The target is a VOC family protein from unclassified Dyella.

Target sequence: MDVTAYLMFDGRCEEAFQFYERCLGGKIQRLVRYSDMPDCPPEMKQAVGDRIAHVNLKVDGCMLMGSDSGDPQKYPHEGYKGFSVCINSQDVDQAEKVFQALSEQATTITMPLSKTSWSERFGMLVDRYGVEWMVNVDMRG

Starting nanobody, numbered sequentially along the chain: QVQLQESGGGLVQAGGSLRLSCAASGNTGILLIQGWYRQAPGKEREFVAAIGMGGYIYYADSVKGRFTISRDNAKNTVYLQMNSLKPEDTAVYYCASFILGYWGQGTQVTVSS

A model of the two together, with the target as the first chain:
Amino acid sequence: MDVTAYLMFDGRCEEAFQFYERCLGGKIQRLVRYSDMPDCPPEMKQAVGDRIAHVNLKVDGCMLMGSDSGDPQKYPHEGYKGFSVCINSQDVDQAEKVFQALSEQATTITMPLSKTSWSERFGMLVDRYGVEWMVNVDMRG
Amino acid sequence: QVQLQESGGGLVQAGGSLRLSCAASGNTGILLIQGWYRQAPGKEREFVAAIGMGGYIYYADSVKGRFTISRDNAKNTVYLQMNSLKPEDTAVYYCASFILGYWGQGTQVTVSS
């Protein structure tokens, strides 16, 4: 049994996952558009455009997934509330590079990456797509 | 392995109704986008309706207002309610899982005038 975060976007899913691939060093394994459906009608192609029906990004032994709403008027994107995607690393240099990369054009740096009383490095940010991240490096010993 | 099984096809007079069911079993995976397609004799397969994980629904123009797709997640079953049937709706109807690439065997719908 695996548990994976699934992120919903309002048309920016492909852009966001390409950004995450660069920031996290992973690989997009599958990217499927709504218009890739077999025999997709021309009217549907116009309505959905390049919206992503499913994408997955493999990072080490983990996976991140996402999609765009196919009809934003019927299923509007209401933002991200009440959760964060947590990146746990055992490498301070990796954590600093990842945090800096995700911070590019970030909406908010909620907590700059720094040592705390309980973490070797901890930081929080809201990225350019509105996704909230935590980056953490556990204390040694 | 995913298995899709259609049911509910049959012979009906024009103006009548049928309800198709598509039950999914096996390891369906995390993401299941299901749709209905149909193929009349001598014609290319045609899209009918689709329903996605987030409840996204799209209908072909030829069936909009007459057909309704719905899903019962507890039963892992997708339905196609077909009302006001016309002879041109006669076809083999297929259920498909778009992202997983699985197709059912099809169920015949015949609408007599």

All structures and binding effects described here are predicted by computation, not measured.

What happens with L31G, which removes a CDR1 side chain from a binder that has no reliably modelled position on the target?

Predicted binding is essentially unchanged, and the starting design remains the reference. The mutant cannot be placed with confidence either, so there are no contacts to interpret.

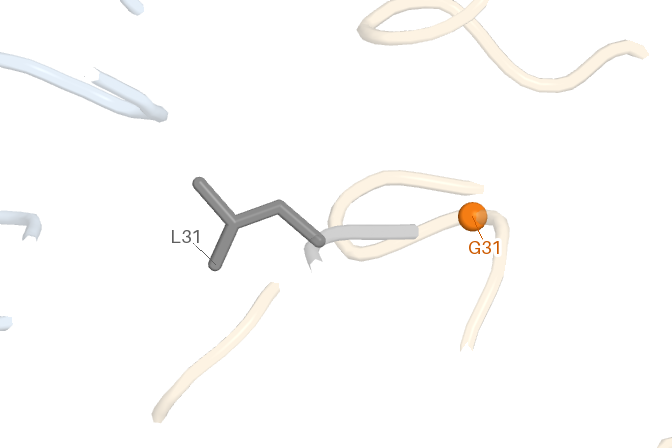
L31G, with the old binder laid onto the new pose, the old side chain in gray and the new residue in orange; target residues, blue in other close-ups, are too distant to appear. In every panel, a dashed line is a polar contact in that particular model; the description keeps to bonds found in a majority of the models.

How does Y56K fare, putting a positive charge in place of a CDR2 tyrosine whose contacts are unknown?

It scores below the reference and is dropped. The binder's placement stays uncertain, so no contact explains the loss.

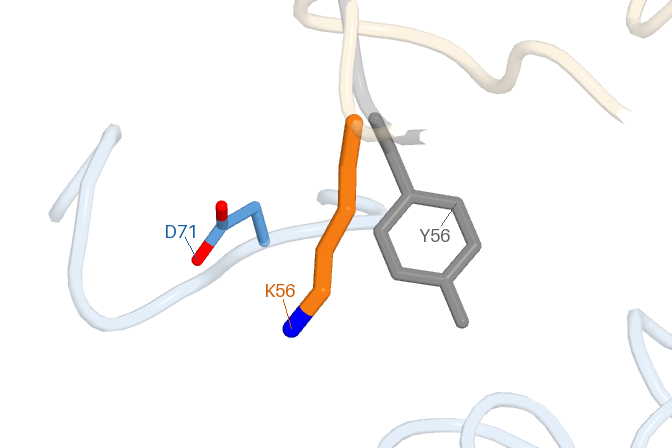
Y56K near target D71, with the old binder laid onto the new pose.

What if Y56V and F98I replace two aromatic binder residues, neither with a known partner, by smaller branched ones?

The pair is predicted to be roughly neutral and is not kept. There is still no dependable model of the complex.

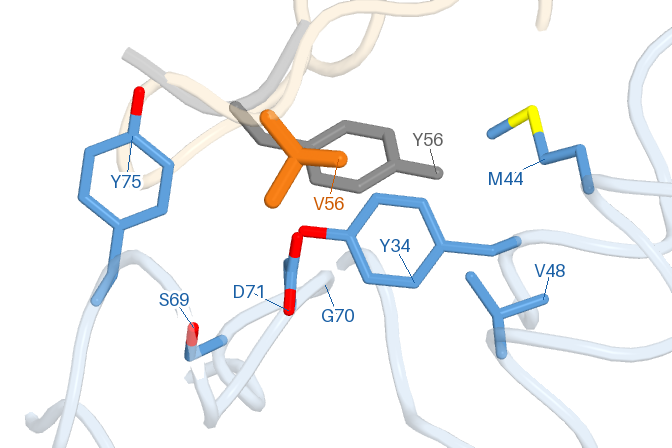
Y56V among target Y34, M44, S69, G70 and Y75.

What comes of Y58L in CDR2 together with I99P in CDR3, two more positions without established contacts?

Predicted binding is improved, and this design becomes the reference. The binder now takes a defined position, with L58 against target Y34 and V48, and P99 against target V32. Leucine may suit that hydrophobic patch and proline may steady its loop, but the trial does not separate their effects.

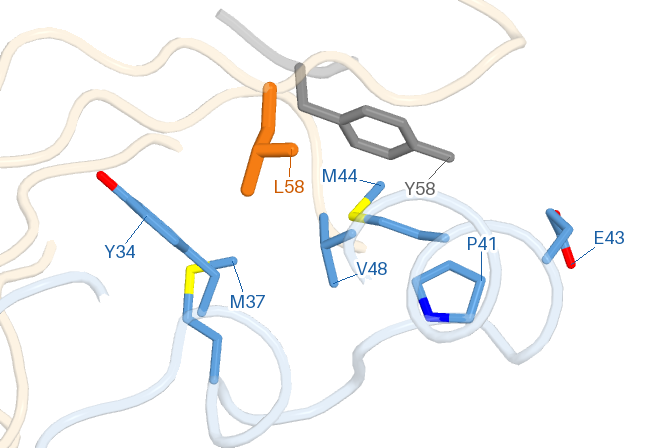
Y58L beside target Y34, M37, M44 and V48.

Binder L32 now rests on target H54, F98 on target P38, and P99 on target V32. What do L32M, F98L and P99D do together?

They reduce predicted binding and are discarded. The binder loses its defined position. A charge in place of the proline next to a nonpolar valine is a plausible cause, though any of the three could contribute.

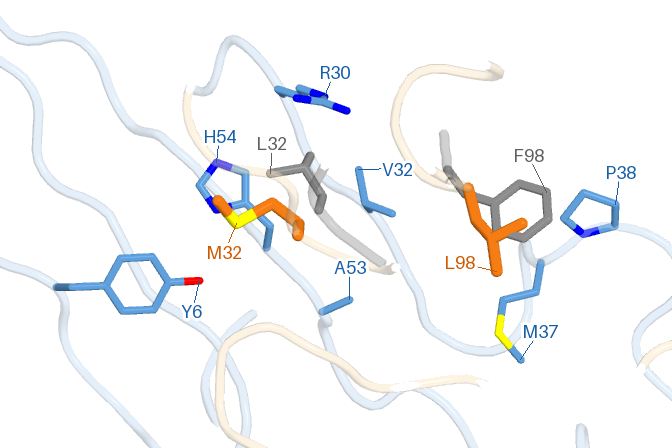
L32M and F98L with target R30, V32, M37, P38 and H54.

And L32V alone, which shortens the binder side chain lying on target H54?

This mutation is predicted to be beneficial and joins the reference. The valine touches target V32 and A53 as well as H54. Elsewhere, binder F47 reaches target P41 and binder M53 reaches target H54, suggesting that the more compact side chain lets the surfaces settle closer.

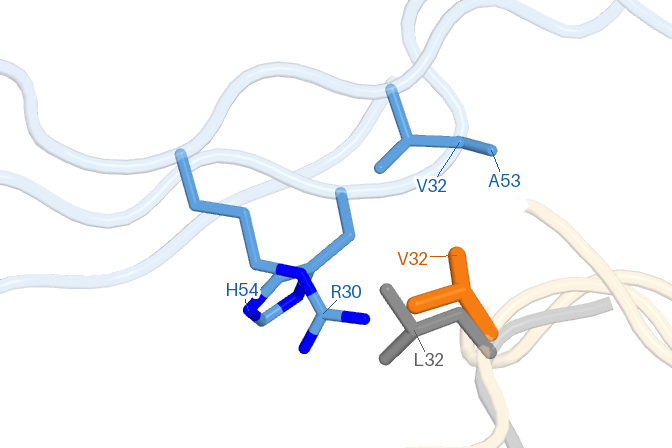
L32V facing target R30, V32, A53 and H54.

The backbone of binder I30 hydrogen-bonds to target R30, while binder M53 touches target Y6 and H54, and binder Y56 touches target Y34 and R51. What follows from I30S, M53D and Y56Q?

The design scores far below the reference and is set aside. It can no longer be placed reliably. Making three positions more polar may remove too much hydrophobic contact, but none can be singled out here.

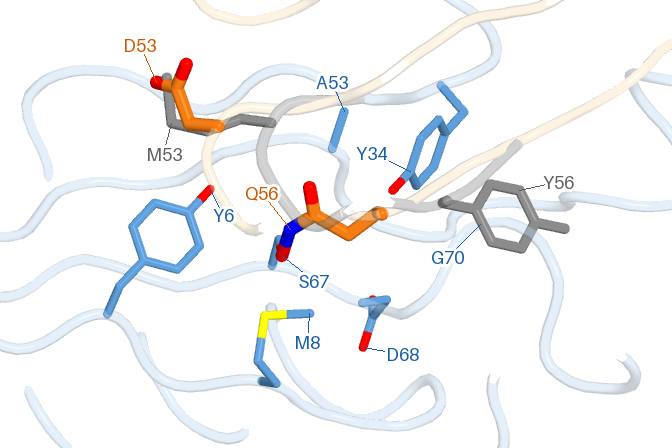
Y56Q and M53D near target Y6, M8, Y34, A53 and S67.

What does Y56Q do by itself, removing the ring that meets target Y34 and R51?

Predicted binding is reduced, so the tyrosine stays. The glutamine still touches target Y34 and hydrogen-bonds to target S67 and the backbone of target A53. Binder W103 gains target P38, but binder V32, I33 and A50 lose target A53, Y34 and M37, respectively. The new hydrogen bonds apparently do not repay the lost packing.

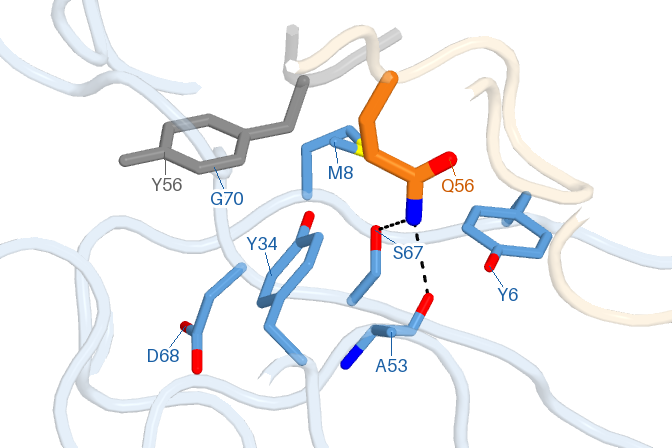
Y56Q with target Y34, A53 and S67.

Binder I33 sits against target Y34, M37 and A53. What is the effect of I33G?

It is predicted to be strongly deleterious and is rejected. Glycine makes no lasting contact, and binder V32 and A50 lose their hold on target A53 and M37. Binder W103 reaches target P38 and binder D61 moves away from the like-charged target E43, but these changes do not compensate. The isoleucine probably fills a hydrophobic space and supports its neighbours.

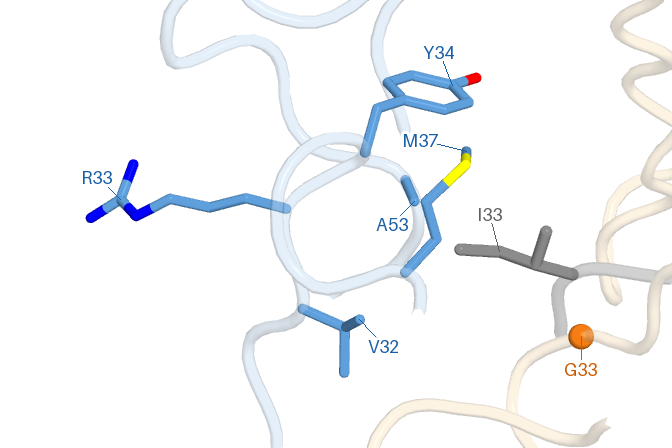
I33G beside target Y34, M37 and A53.

How do Y56Q, I57D and F98I work in combination, given that binder Y56 touches target Y34 and R51, I57 has no stable partner, and F98 lies on target P38?

The combination scores above the reference and replaces it. Q56 now lies against target M8, S69 and Y75, with a hydrogen bond to S69. D57 forms a salt bridge with target K74 and hydrogen bonds with target Y75, while I98 touches target M37 and P38. Binder W103 also gains P38, although binder V32 and I33 give up some packing. Since Y56Q alone was unfavorable, context matters: the aspartate may anchor CDR2 where the glutamine finds better partners, though F98I could share the credit.

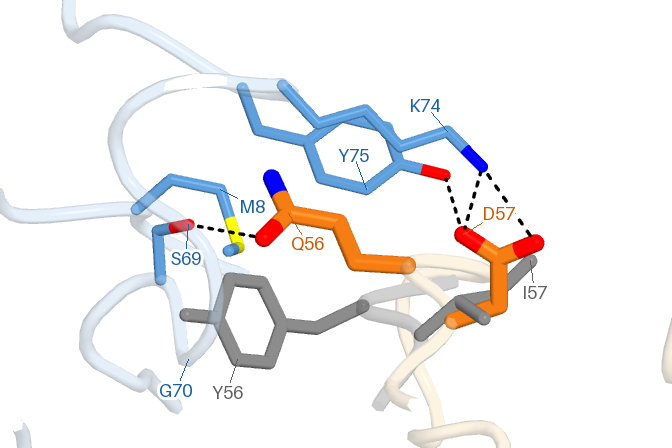
Y56Q and I57D with target M8, S69, K74 and Y75, the old binder laid onto the new pose.

What about G29E, L58F and P99I, where binder G29 has no regular contact, L58 meets target Y34, M44 and G70, and P99 meets target R30 and V32?

Predicted binding is reduced, and the reference stands. E29 finds no partner, F58 trades target G70 for M37, and I99 adds target H54, while binder I98 loses target P38. The larger residues may disturb the fit, or CDR3 may miss the stiffness of proline.

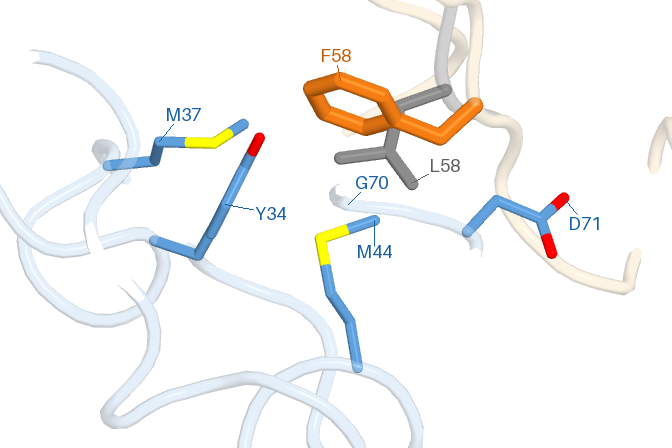
L58F among target Y34, M37, M44 and G70.

Binder I30 now only grazes target R30, and binder M53 lies on target Y6 and M65. Where do I30S and M53D leave the design?

It scores far below the reference, and the pair is not adopted. The S30 backbone hydrogen-bonds to target R30, and D53 hydrogen-bonds to target Y6 and H54, but the contact with target M65 is gone. Those bonds probably cannot cover the cost of drawing a charged group out of water into a site that suits methionine.

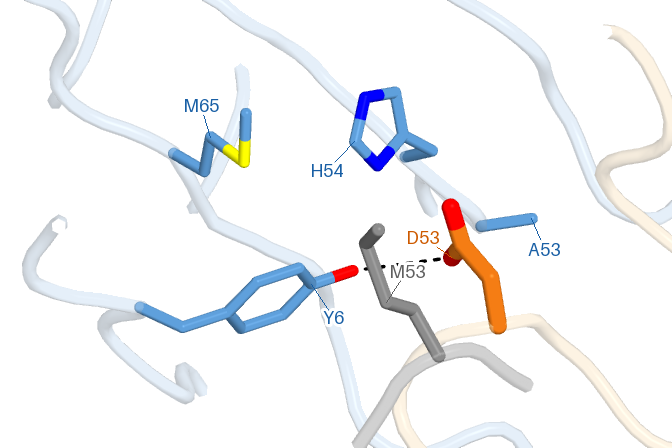
M53D facing target Y6, H54 and M65.

What results from V32Y and Q56V, when binder V32 touches target R30 and H54, and binder Q56 touches target M8 and Y75 and hydrogen-bonds to S69?

Predicted binding is sharply reduced, and neither is kept. Y32 retains the valine's partners, adds target V32 and hydrogen-bonds to target R30. V56 lies on target S69, G70 and Y75 without the hydrogen bond. Packing also shifts around target Y34, M37 and P38. The bulky ring may displace the binder, and the lost polar bond may add to the cost.

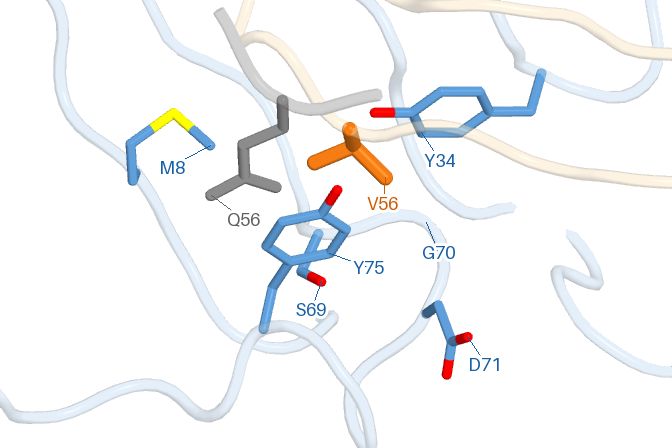
Q56V near target M8, S69, G70 and Y75.

With binder V32 on target R30 and H54, I33 on target A53, and A50 just brushing target M37, how do V32T, I33L and A50R fare?

Together they are predicted to be highly deleterious, so the reference holds. T32 keeps only target H54, L33 still touches target A53, and R50 lies against target Y34 and M37, hydrogen-bonding to the tyrosine. The contacts do not readily explain so large a loss, though a long, charged arginine may be hard to accommodate in this hydrophobic patch.

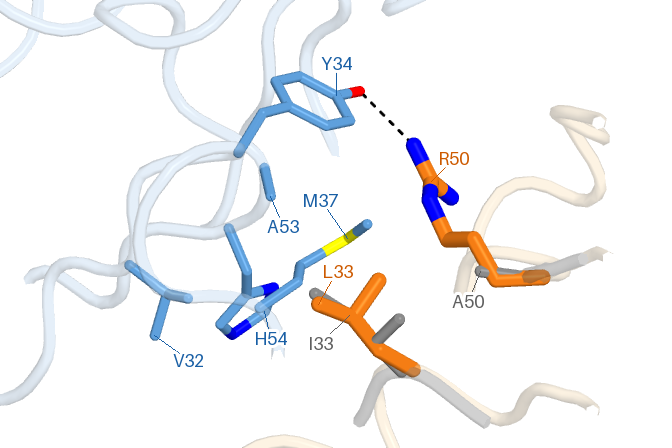
I33L and A50R with target Y34, M37 and A53.

What does M53D do alone, replacing the methionine that rests on target Y6 and M65?

It greatly reduces predicted binding and is rejected. The binder no longer has a trustworthy placement. This trial isolates the mutation and supports the inference that the site prefers a nonpolar side chain to a short, charged one.

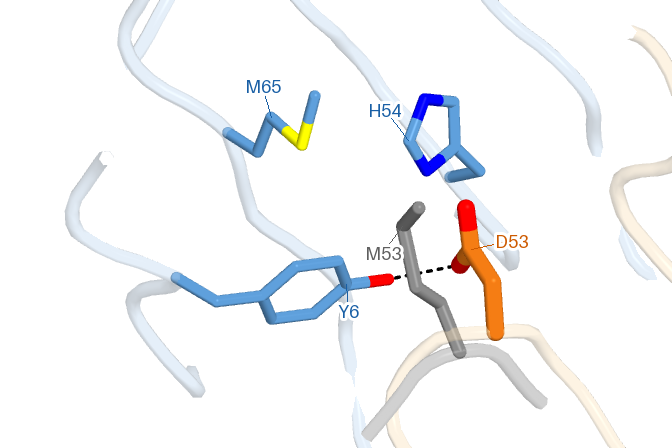
M53D beside target Y6, H54 and M65.

What if I30S is paired with G52M, where binder I30 hardly reaches target R30 and binder G52 has no persistent contact?

Predicted binding is improved, and both mutations enter the reference. S30 remains at the margin of target R30, whereas M52 settles against target Y34. Methionine packs well on aromatic rings, making this the likelier source of the gain, although neither mutation is tested alone.

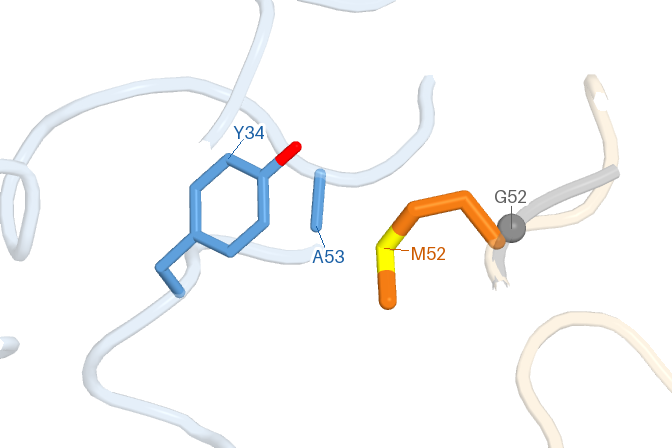
G52M next to target Y34 and A53.

How does this reference respond to M53D with G55N, given that binder M53 touches target Y6 and M65 and binder G55 only skims target Y75?

The mutant scores below it and is dropped. D53 touches target Y6 but not M65, and N55 makes little more of target Y75 than glycine did. Losing the methionine is again the probable cause.

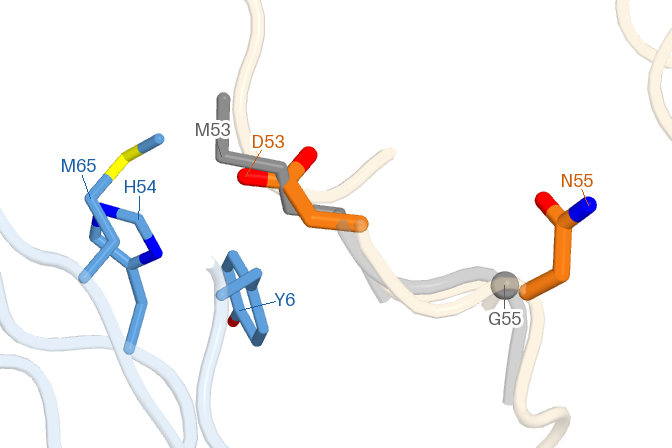
M53D and G55N with target Y6, H54 and M65.

And if M53D, at the same contact with target Y6 and M65, comes with G101L, at a CDR3 position that has no steady partner?

The pair is predicted to be deleterious and is not carried forward. D53 touches and hydrogen-bonds to target Y6 and H54, L101 reaches target P38, and binder I33 gains target M37. The added packing seems insufficient to offset a charge at position 53.

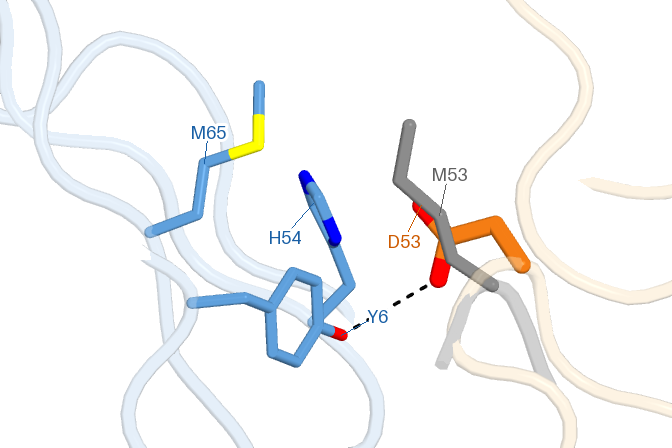
M53D against target Y6, H54 and M65.

Which design comes out best?

It carries I30S, L32V, G52M, Y56Q, I57D, Y58L, F98I and I99P. It scores far above the start, and its interface is modelled with moderate confidence.

Its sequence is: QVQLQESGGGLVQAGGSLRLSCAASGNTGSLVIQGWYRQAPGKEREFVAAIMMGGQDLYADSVKGRFTISRDNAKNTVYLQMNSLKPEDTAVYYCASIPLGYWGQGTQVTVSS

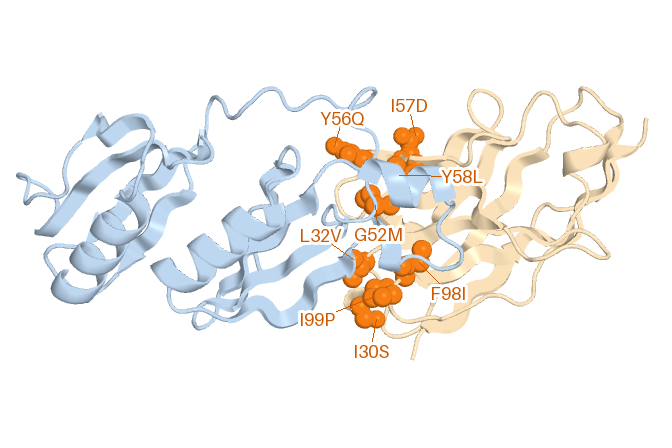
The final complex, with the target pale blue, the binder pale orange and the side chains that differ from the start as orange spheres.

So what does this target want from a binder?

The predictions favor broad hydrophobic contact with a polar edge. In CDR2, that means M53 on target Y6 and M65, M52 on target Y34, and L58 on target Y34 and M44. In CDR1, they favor a compact valine at 32 against target H54 and keeping isoleucine at 33. In CDR3, I98 covers target M37 and P38, and P99 meets target V32. The framework extends this surface, with F47 on target M37, P41 and M44, and Y37 and W103 on target P38.

Polar residues are favored where they have matching partners: binder D57 with target K74 and Y75, binder Q56 with target S69 when introduced alongside D57 and I98, and binder R45 with target D39.

The predictions argue most clearly against aspartate at binder position 53 and glycine at 33. Tyrosine at 32, arginine at 50 and replacements for P99 also look unfavorable, though they appear only in combinations. In these models, an extra hydrogen bond seldom makes up for lost hydrophobic packing.